User: The target is a DUF1499 domain-containing protein from Hyphomonadaceae.

Target sequence: MADYLDFIRLERPSSPNTYLIAPDGLCQSASPDAAPPVFEKSERGLFSTLAELIAQERRWIDVQADPEQYRFKFVAKTPLLGFKDDVDIMILPANPEANDGESGTTLAIYSRSRVGHSDLGANRKRVTALLEKLTTK

Starting minibinder: SDETREEILNRIDYVFRNFASLLPVWEIKQAINLLDWMYATSTSKKEKKFAKKLRKKYKKLLKKQKKKNRKRNGGKPPDDQ

Computed backbone of the complex, before any changes:
Amino acid sequence: MADYLDFIRLERPSSPNTYLIAPDGLCQSASPDAAPPVFEKSERGLFSTLAELIAQERRWIDVQADPEQYRFKFVAKTPLLGFKDDVDIMILPANPEANDGESGTTLAIYSRSRVGHSDLGANRKRVTALLEKLTTK
Amino acid sequence: SDETREEILNRIDYVFRNFASLLPVWEIKQAINLLDWMYATSTSKKEKKFAKKLRKKYKKLLKKQKKKNRKRNGGKPPDDQ
Repeated sequence: MADYLDFIRLERPSSPNTYLIAPDGLCQSASPDAAPPVFEKSERGLFSTLAELIAQERRWIDVQADPEQYRFKFVAKTPLLGFKDDVDIMILPANPEANDGESGTTLAIYSRSRVGHSDLGANRKRVTALLEKLTTK
Repeated sequence: SDETREEILNRIDYVFRNFASLLPVWEIKQAINLLDWMYATSTSKKEKKFAKKLRKKYKKLLKKQKKKNRKRNGGKPPDDQ
């Protein structure tokens, strides 16, 4: 079983080299930087779209995906210097108590650098670019 | 698996020696930022000296690449926003 990030118990470092989006109430020990969008796709549909987008990125490596838990985990590398950032994604219903097909789908994403103090905005840029691609599909 | 500080510094040195002209300004800035952090947090005299030397090389490269970009397009690199 792959070790996917536990968003509920996630604790963030104080260094400015992480970026977190998550729906309200999911993270018990961390404050998200922004709220995620809600998509009209099913969980399976959003998973398939994400899988396609991730596969197109040549610098995202060590990709692990679980279509039953709707999880992704991968490493993003800079082109020449090869600095590594870790990315975890969890797809979940936007409203878990709604009737089938009546609550959209949302996600949590945590992107963080392995080394250094500041990431110069790299993790936020990665997450926001991915979200933009998701919303145009 | 995490890289050691020595492995990171050696790769930064290797990339400078072999691929300096190909480094985009944003990646050069990331290298300088990391080297500053390594210098500030290191307890090794040898590591501090190496980080400082590499920082100096990358700072010169940054100026060179910014000048090259101005001549090519008359402006700053594209904002990736």

All structures and binding effects discussed here are computed, not measured.

Does L22R cost the binder anything in binding?

Reply: No, predicted binding holds about level. Binder Leu22, in helix 1, only grazes target Leu80, and arginine does the same. Binder Phe19 picks up a contact with that leucine, to no evident benefit. The starting design remains the parent.

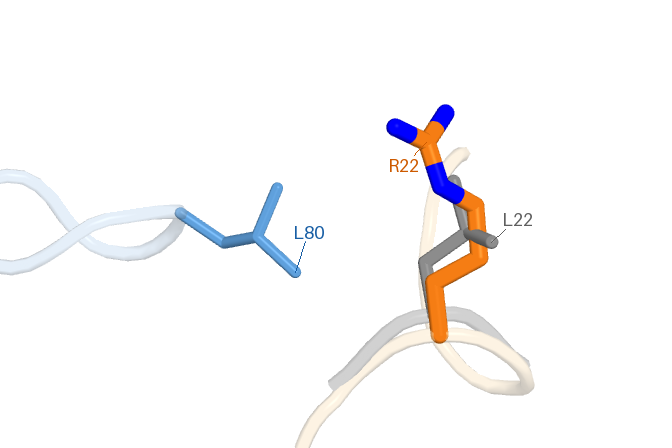
L22R beside target Leu80, with the old side chain gray, the new one orange and the target blue. Only one of the repeated predictions is pictured each time, with dashes for its possible hydrogen bonds; some don't hold up in repeat predictions, and the text doesn't count them.

User: With N33S+W37Y, is binding tightened or loosened?

Reply: Tightened, by the look of the prediction. In helix 2, binder Ser33 keeps asparagine's hydrogen bond to the backbone of target Ser118 but gives up packing against target Leu120. Binder Tyr37 rests on target Gly116 and His117, as tryptophan did. Smaller side chains may fit this loop more comfortably, though neither change can be credited alone. This variant becomes the parent.

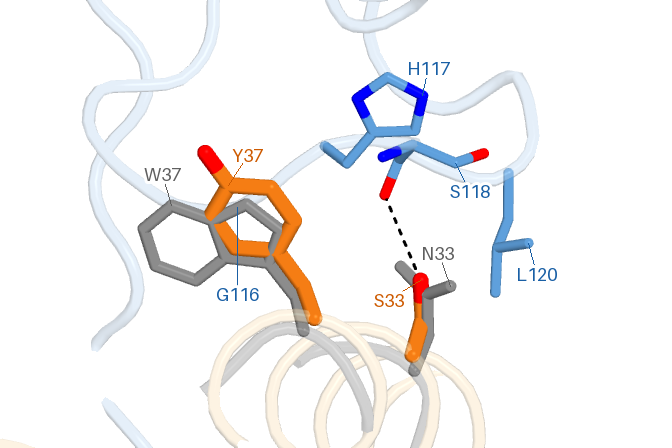
N33S+W37Y with target Gly116, His117, Ser118 and Leu120.

User: If we introduce S33Y, should we expect the binder to improve?

Reply: No, expect a decline. Tyrosine lies against target Ser118 and Leu120 but loses the backbone hydrogen bond that both serine and asparagine make. That bond, or the compactness that permits it, seems worth more than the added packing. The binder keeps Ser33.

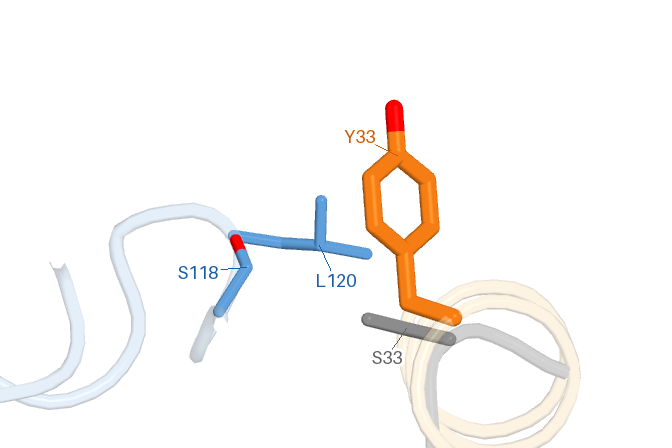
S33Y with target Ser118 and Leu120.

User: Would you label I8M a gain, a loss or neutral?

Reply: A predicted loss. Binder Ile8, in helix 1, touches target Val115, and so does the more flexible methionine. Binder Gln30 even adds a hydrogen bond to the backbone of target Asp119, so the contacts don't explain the decline. The parent stays.

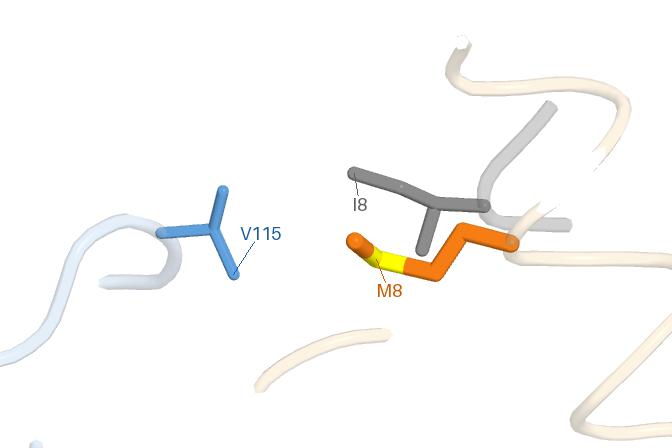
I8M beside target Val115.

User: In which direction does E27D+K29L+Y58I push binding?

Reply: Sharply downward in the prediction, with no reliable placement of the binder. In the parent, Glu27 of helix 2 lies along the target from Thr78 to Leu81, hydrogen bonding to Thr78 and the backbone of Leu80 and Leu81. Aspartate keeps the charge but may be too short to reach. Binder Lys29 only brushes target Leu120, while binder Tyr58, in helix 3, leans on target Leu81, so the blame could be shared. All three changes are dropped.

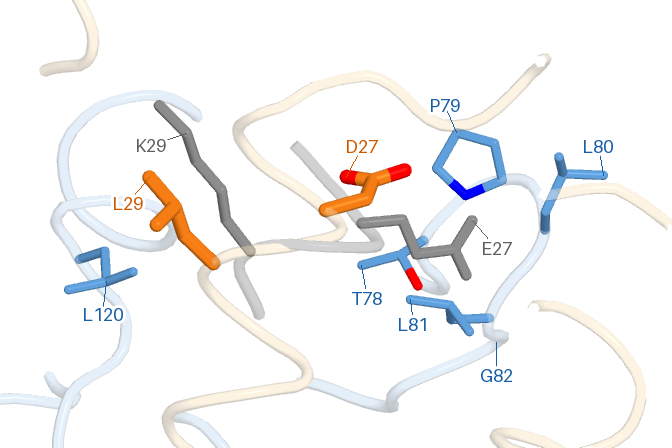
E27D+K29L with target Thr78 through Gly82 and Leu120.

User: Does E27V+Y58L show enhanced affinity over the parent?

Reply: No, predicted affinity is greatly diminished, and no dependable complex emerges. Valine's side chain cannot make the hydrogen bonds of binder Glu27, and leucine at binder position 58 takes an aromatic ring away from target Leu81. Either could matter, and neither is kept.

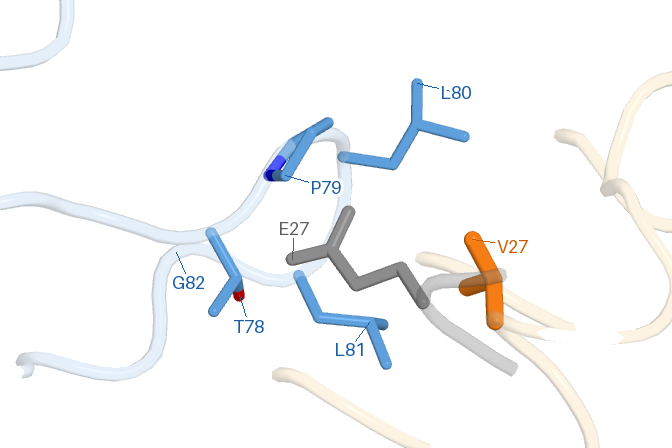
E27V with target Thr78 through Gly82.

User: Is there a binding cost to S1R+E27Q?

Reply: Yes, a large predicted one. The binder's first residue only skims target Arg114 either way. Binder Gln27 touches target Pro79 and bonds to its backbone, but loses the bonds to target Thr78, Leu80 and Leu81. Elsewhere, binder Asp2 loses its salt bridge to target Arg114, binder Ala31 leaves target Phe83, and binder Phe19 meets target Leu80.

Glutamine is about glutamate's size, which suggests that this site needs a carboxylate, able to accept several hydrogen bonds at once. S1R is not ruled out, however. The parent stands.

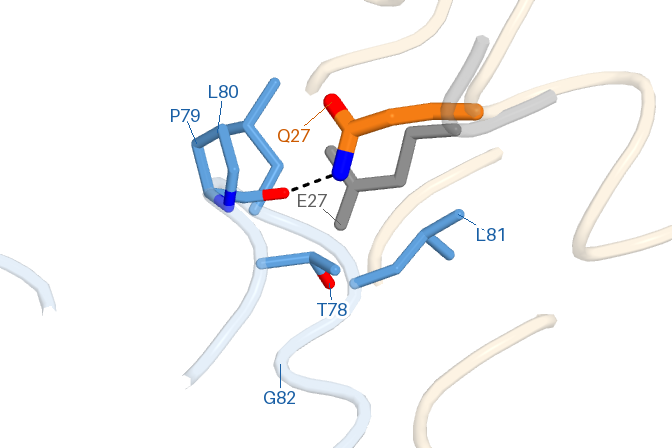
E27Q with target Thr78 through Gly82.

User: Does S1G+A31K tighten or loosen binding?

Reply: It is predicted to loosen it severely, leaving the binder's position uncertain. Binder Ser1 hardly reaches target Arg114, but binder Ala31, in helix 2, sits against target Phe83. A long, charged lysine probably cannot fit where that methyl group does, though glycine's effect isn't separated. Both changes are discarded.

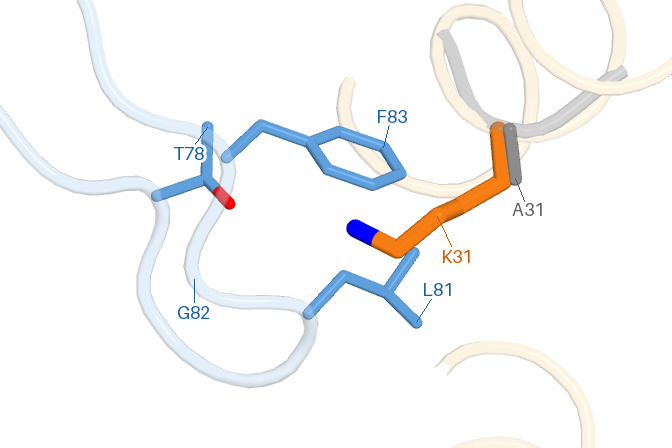
A31K, overlaid on the parent's pose, with target Thr78, Leu81, Gly82 and Phe83.

User: Should we expect an improvement from R11L+L23V+E27T?

Reply: No, expect a steep decline, with no trustworthy bound arrangement. Leucine cannot replace the hydrogen bond from binder Arg11, in helix 1, to the backbone of target Leu81. Valine shortens binder Leu23, a loop residue touching target Leu80 and Leu81. Threonine lacks the reach and charge of binder Glu27. All three plausibly weaken the hold on the same target loop, and the parent is retained.

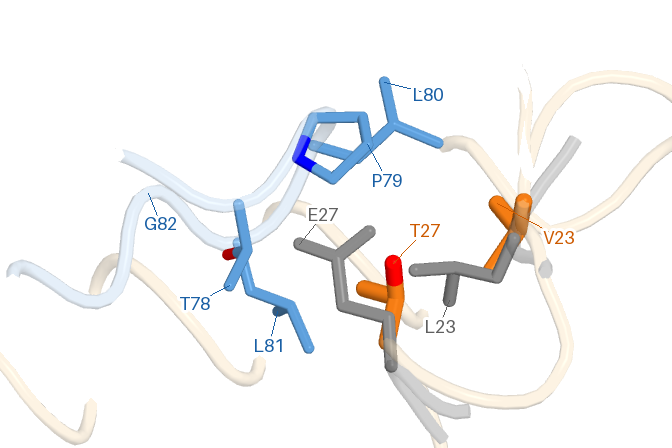
L23V+E27T, overlaid on the parent's pose, with target Thr78 through Gly82.

User: Is W26F+E27Y a gain, a loss or neutral?

Reply: A heavy predicted loss, without a convincing docked structure. Binder Trp26 covers target Thr78 and Pro79, and phenylalanine offers less surface for that. Next door, tyrosine puts a bulky neutral ring in place of the carboxylate. Losing binder Glu27 is again a likely cause, and neither change carries forward.

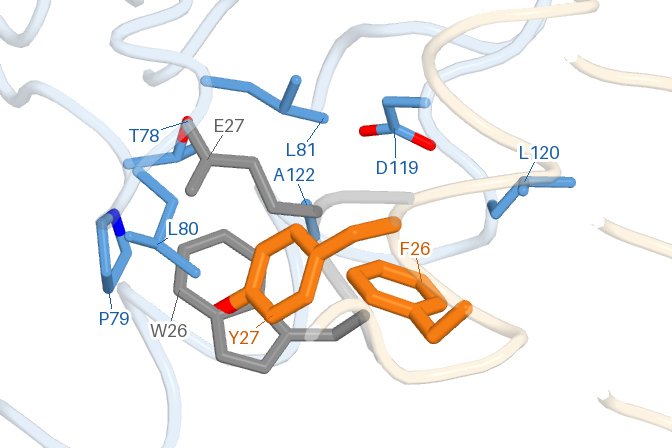
W26F+E27Y with target Thr78 through Leu81, Asp119, Leu120 and Ala122.

User: Which way does Q30L move binding?

Reply: Upward, according to the prediction. Binder Gln30, in helix 2, contacts target Phe83. Leucine keeps that contact and adds target Asp119 and Leu120, bridging a strand and a loop. A nonpolar side chain likely suits the space between the target's phenylalanine and leucine better than an amide does. This single change earns the credit and joins the parent.

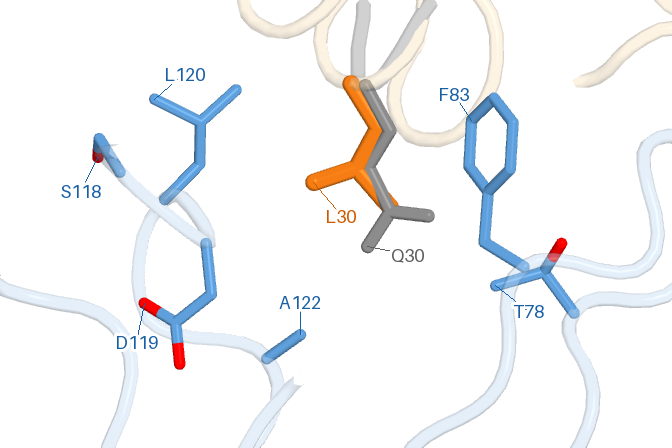
Q30L with target residues including Phe83, Asp119 and Leu120.

User: Is affinity enhanced over that parent with D2E+L23I+L34N?

Reply: Yes, computed affinity is enhanced, even though several contacts go. Binder Glu2 only grazes target Arg114, where aspartate made a salt bridge. Binder Ile23 keeps target Leu80 but releases Leu81. Binder Asn34, in helix 2, keeps target Phe83 but leaves target Val115, as does binder Ile8.

In return, binder Arg11 gains a hydrogen bond to the backbone of target Gly82. That may help, but the contacts don't fully explain the gain or single out a change. All three enter the parent.

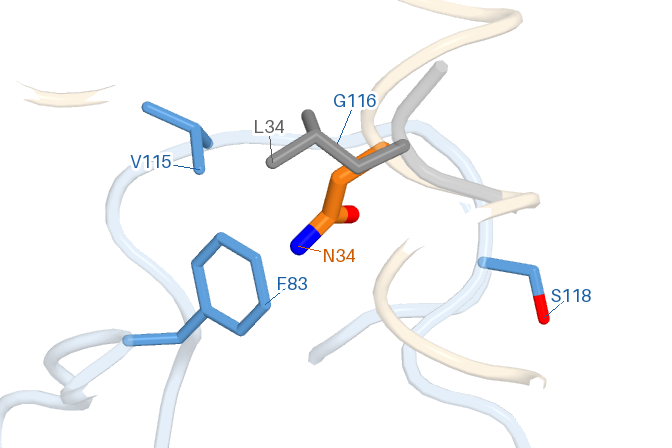
L34N with target Phe83, Val115, Gly116 and Ser118.

User: Does E3I+V15E cost us any binding?

Reply: Yes, much of the predicted binding is lost, and the binder has no well-defined seat. Binder Val15, in helix 1, nestles against target Leu80 and Leu81, where burying a charged glutamate is probably costly. Binder Glu3 touches target Lys84, so replacing it may also remove a favorable charge pairing. The parent is unchanged.

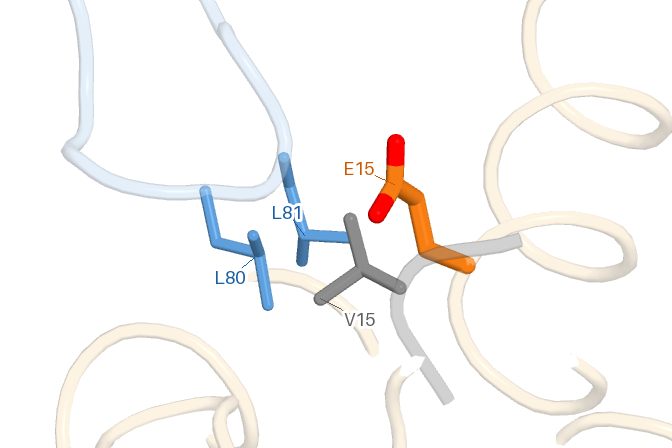
V15E with target Leu80 and Leu81.

User: With T43D+L61A, is binding tighter or looser?

Reply: Seemingly neither, as modelled. Binder Thr43 lies in a loop and Leu61 in helix 3. Neither position makes lasting contact with the target before or after, which fits the neutral result. The changes are not adopted.

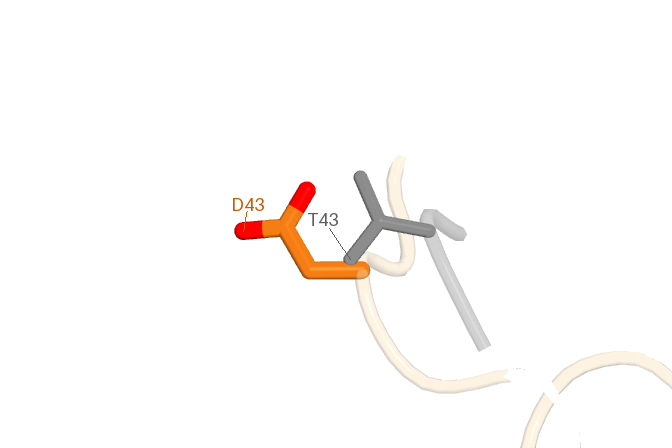
T43D, with no target residue near enough to draw.

User: Would we expect E3D+I12W+N34I to improve the binder?

Reply: No, expect a large decline. Binder Trp12, in helix 1, keeps isoleucine's contact with target Phe83 and adds packing and a backbone hydrogen bond at target Leu81. Binder Ile34 touches target Gly116 as well as Phe83.

However, binder Asp3 lets go of target Lys84, and binder Glu27 slips off target Pro79. The hydrogen bonds from binder Ser1 to target Arg114 and from binder Arg11 to target Gly82 also vanish. The bulky tryptophan may shift the interface, though its role isn't isolated. We keep the parent.

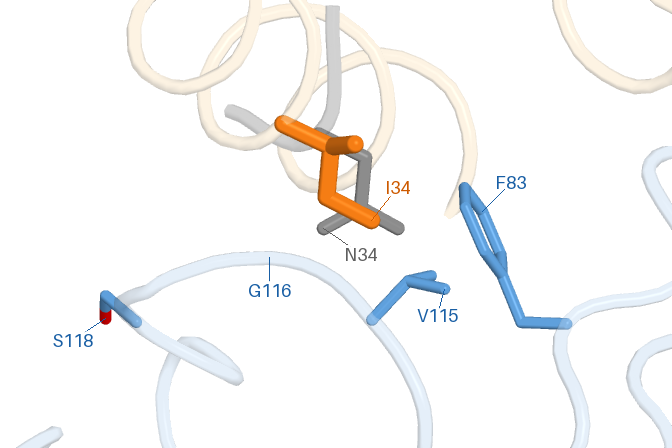
N34I with target Phe83, Val115, Gly116 and Ser118.

User: How would you label L22F+N34Q: gain, loss or neutral?

Reply: Loss, in the prediction. Binder Phe22 makes only glancing contact with target Leu80, as leucine did. Binder Gln34 retains target Phe83, reaches target Val115 and bonds to the backbone of target Gly116. These extra contacts leave the decline unexplained, and the parent stays.

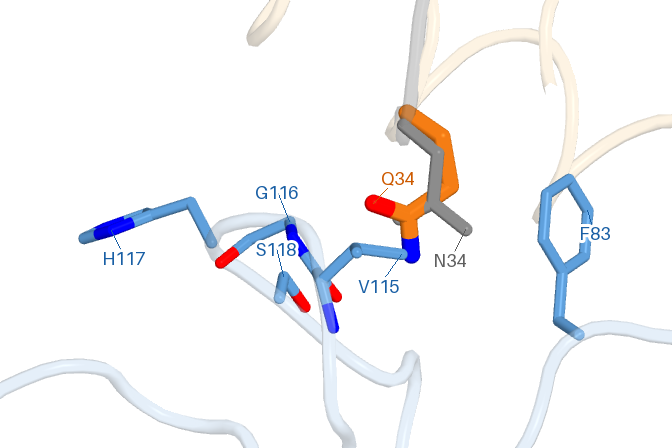
N34Q with target Phe83 and Val115 through Ser118.

User: Which design comes out best overall?

Reply: The current parent, carrying D2E+L23I+Q30L+N33S+L34N+W37Y. It is predicted to bind far better than the starting design, and its interface is modelled with confidence.

Final sequence: SEETREEILNRIDYVFRNFASLIPVWEIKLAISNLDYMYATSTSKKEKKFAKKLRKKYKKLLKKQKKKNRKRNGGKPPDDQ

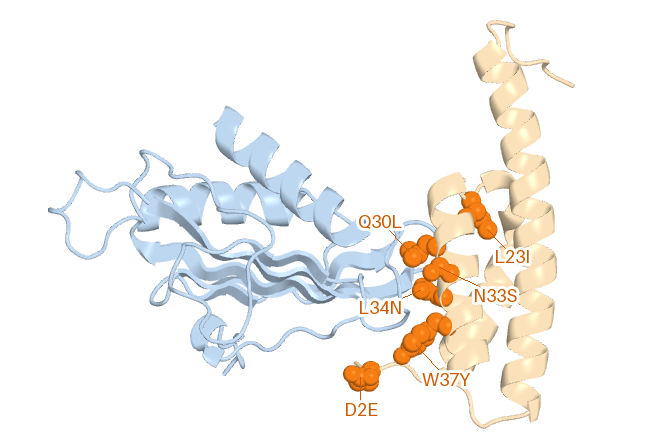
The final complex, with the target pale blue, the binder pale orange and side chains that differ from the start as orange spheres.

User: What does this target want from a binder?

Reply: The predictions favor glutamate at binder position 27, bonding to target Thr78 and the backbone of Leu80 and Leu81. Every variant replacing it fares far worse, although each also carries other changes. Binder Arg11 adds backbone bonds at target Leu81 and Gly82.

Around those bonds, they favor nonpolar and aromatic packing. Binder Val15, Ile23, Trp26 and Tyr58 cover the target from Thr78 to Leu81, while binder Ile12, Leu30 and Ala31 surround target Phe83. Binder Leu30 is the one improvement shown in isolation. Farther along helix 2, the favored combination is a small hydrogen-bonding Ser33 at target Ser118, a compact Asn34 at target Phe83 and an aromatic Tyr37 over target Gly116 and His117.

In the binder, the predictions argue against methionine at 8 and tyrosine at 33. Less directly, they disfavor charge at 15, bulk at 12 or 31, and isoleucine or glutamine at 34. Extra contacts alone do not ensure better predicted binding, particularly when existing hydrogen bonds to the target's backbone are lost.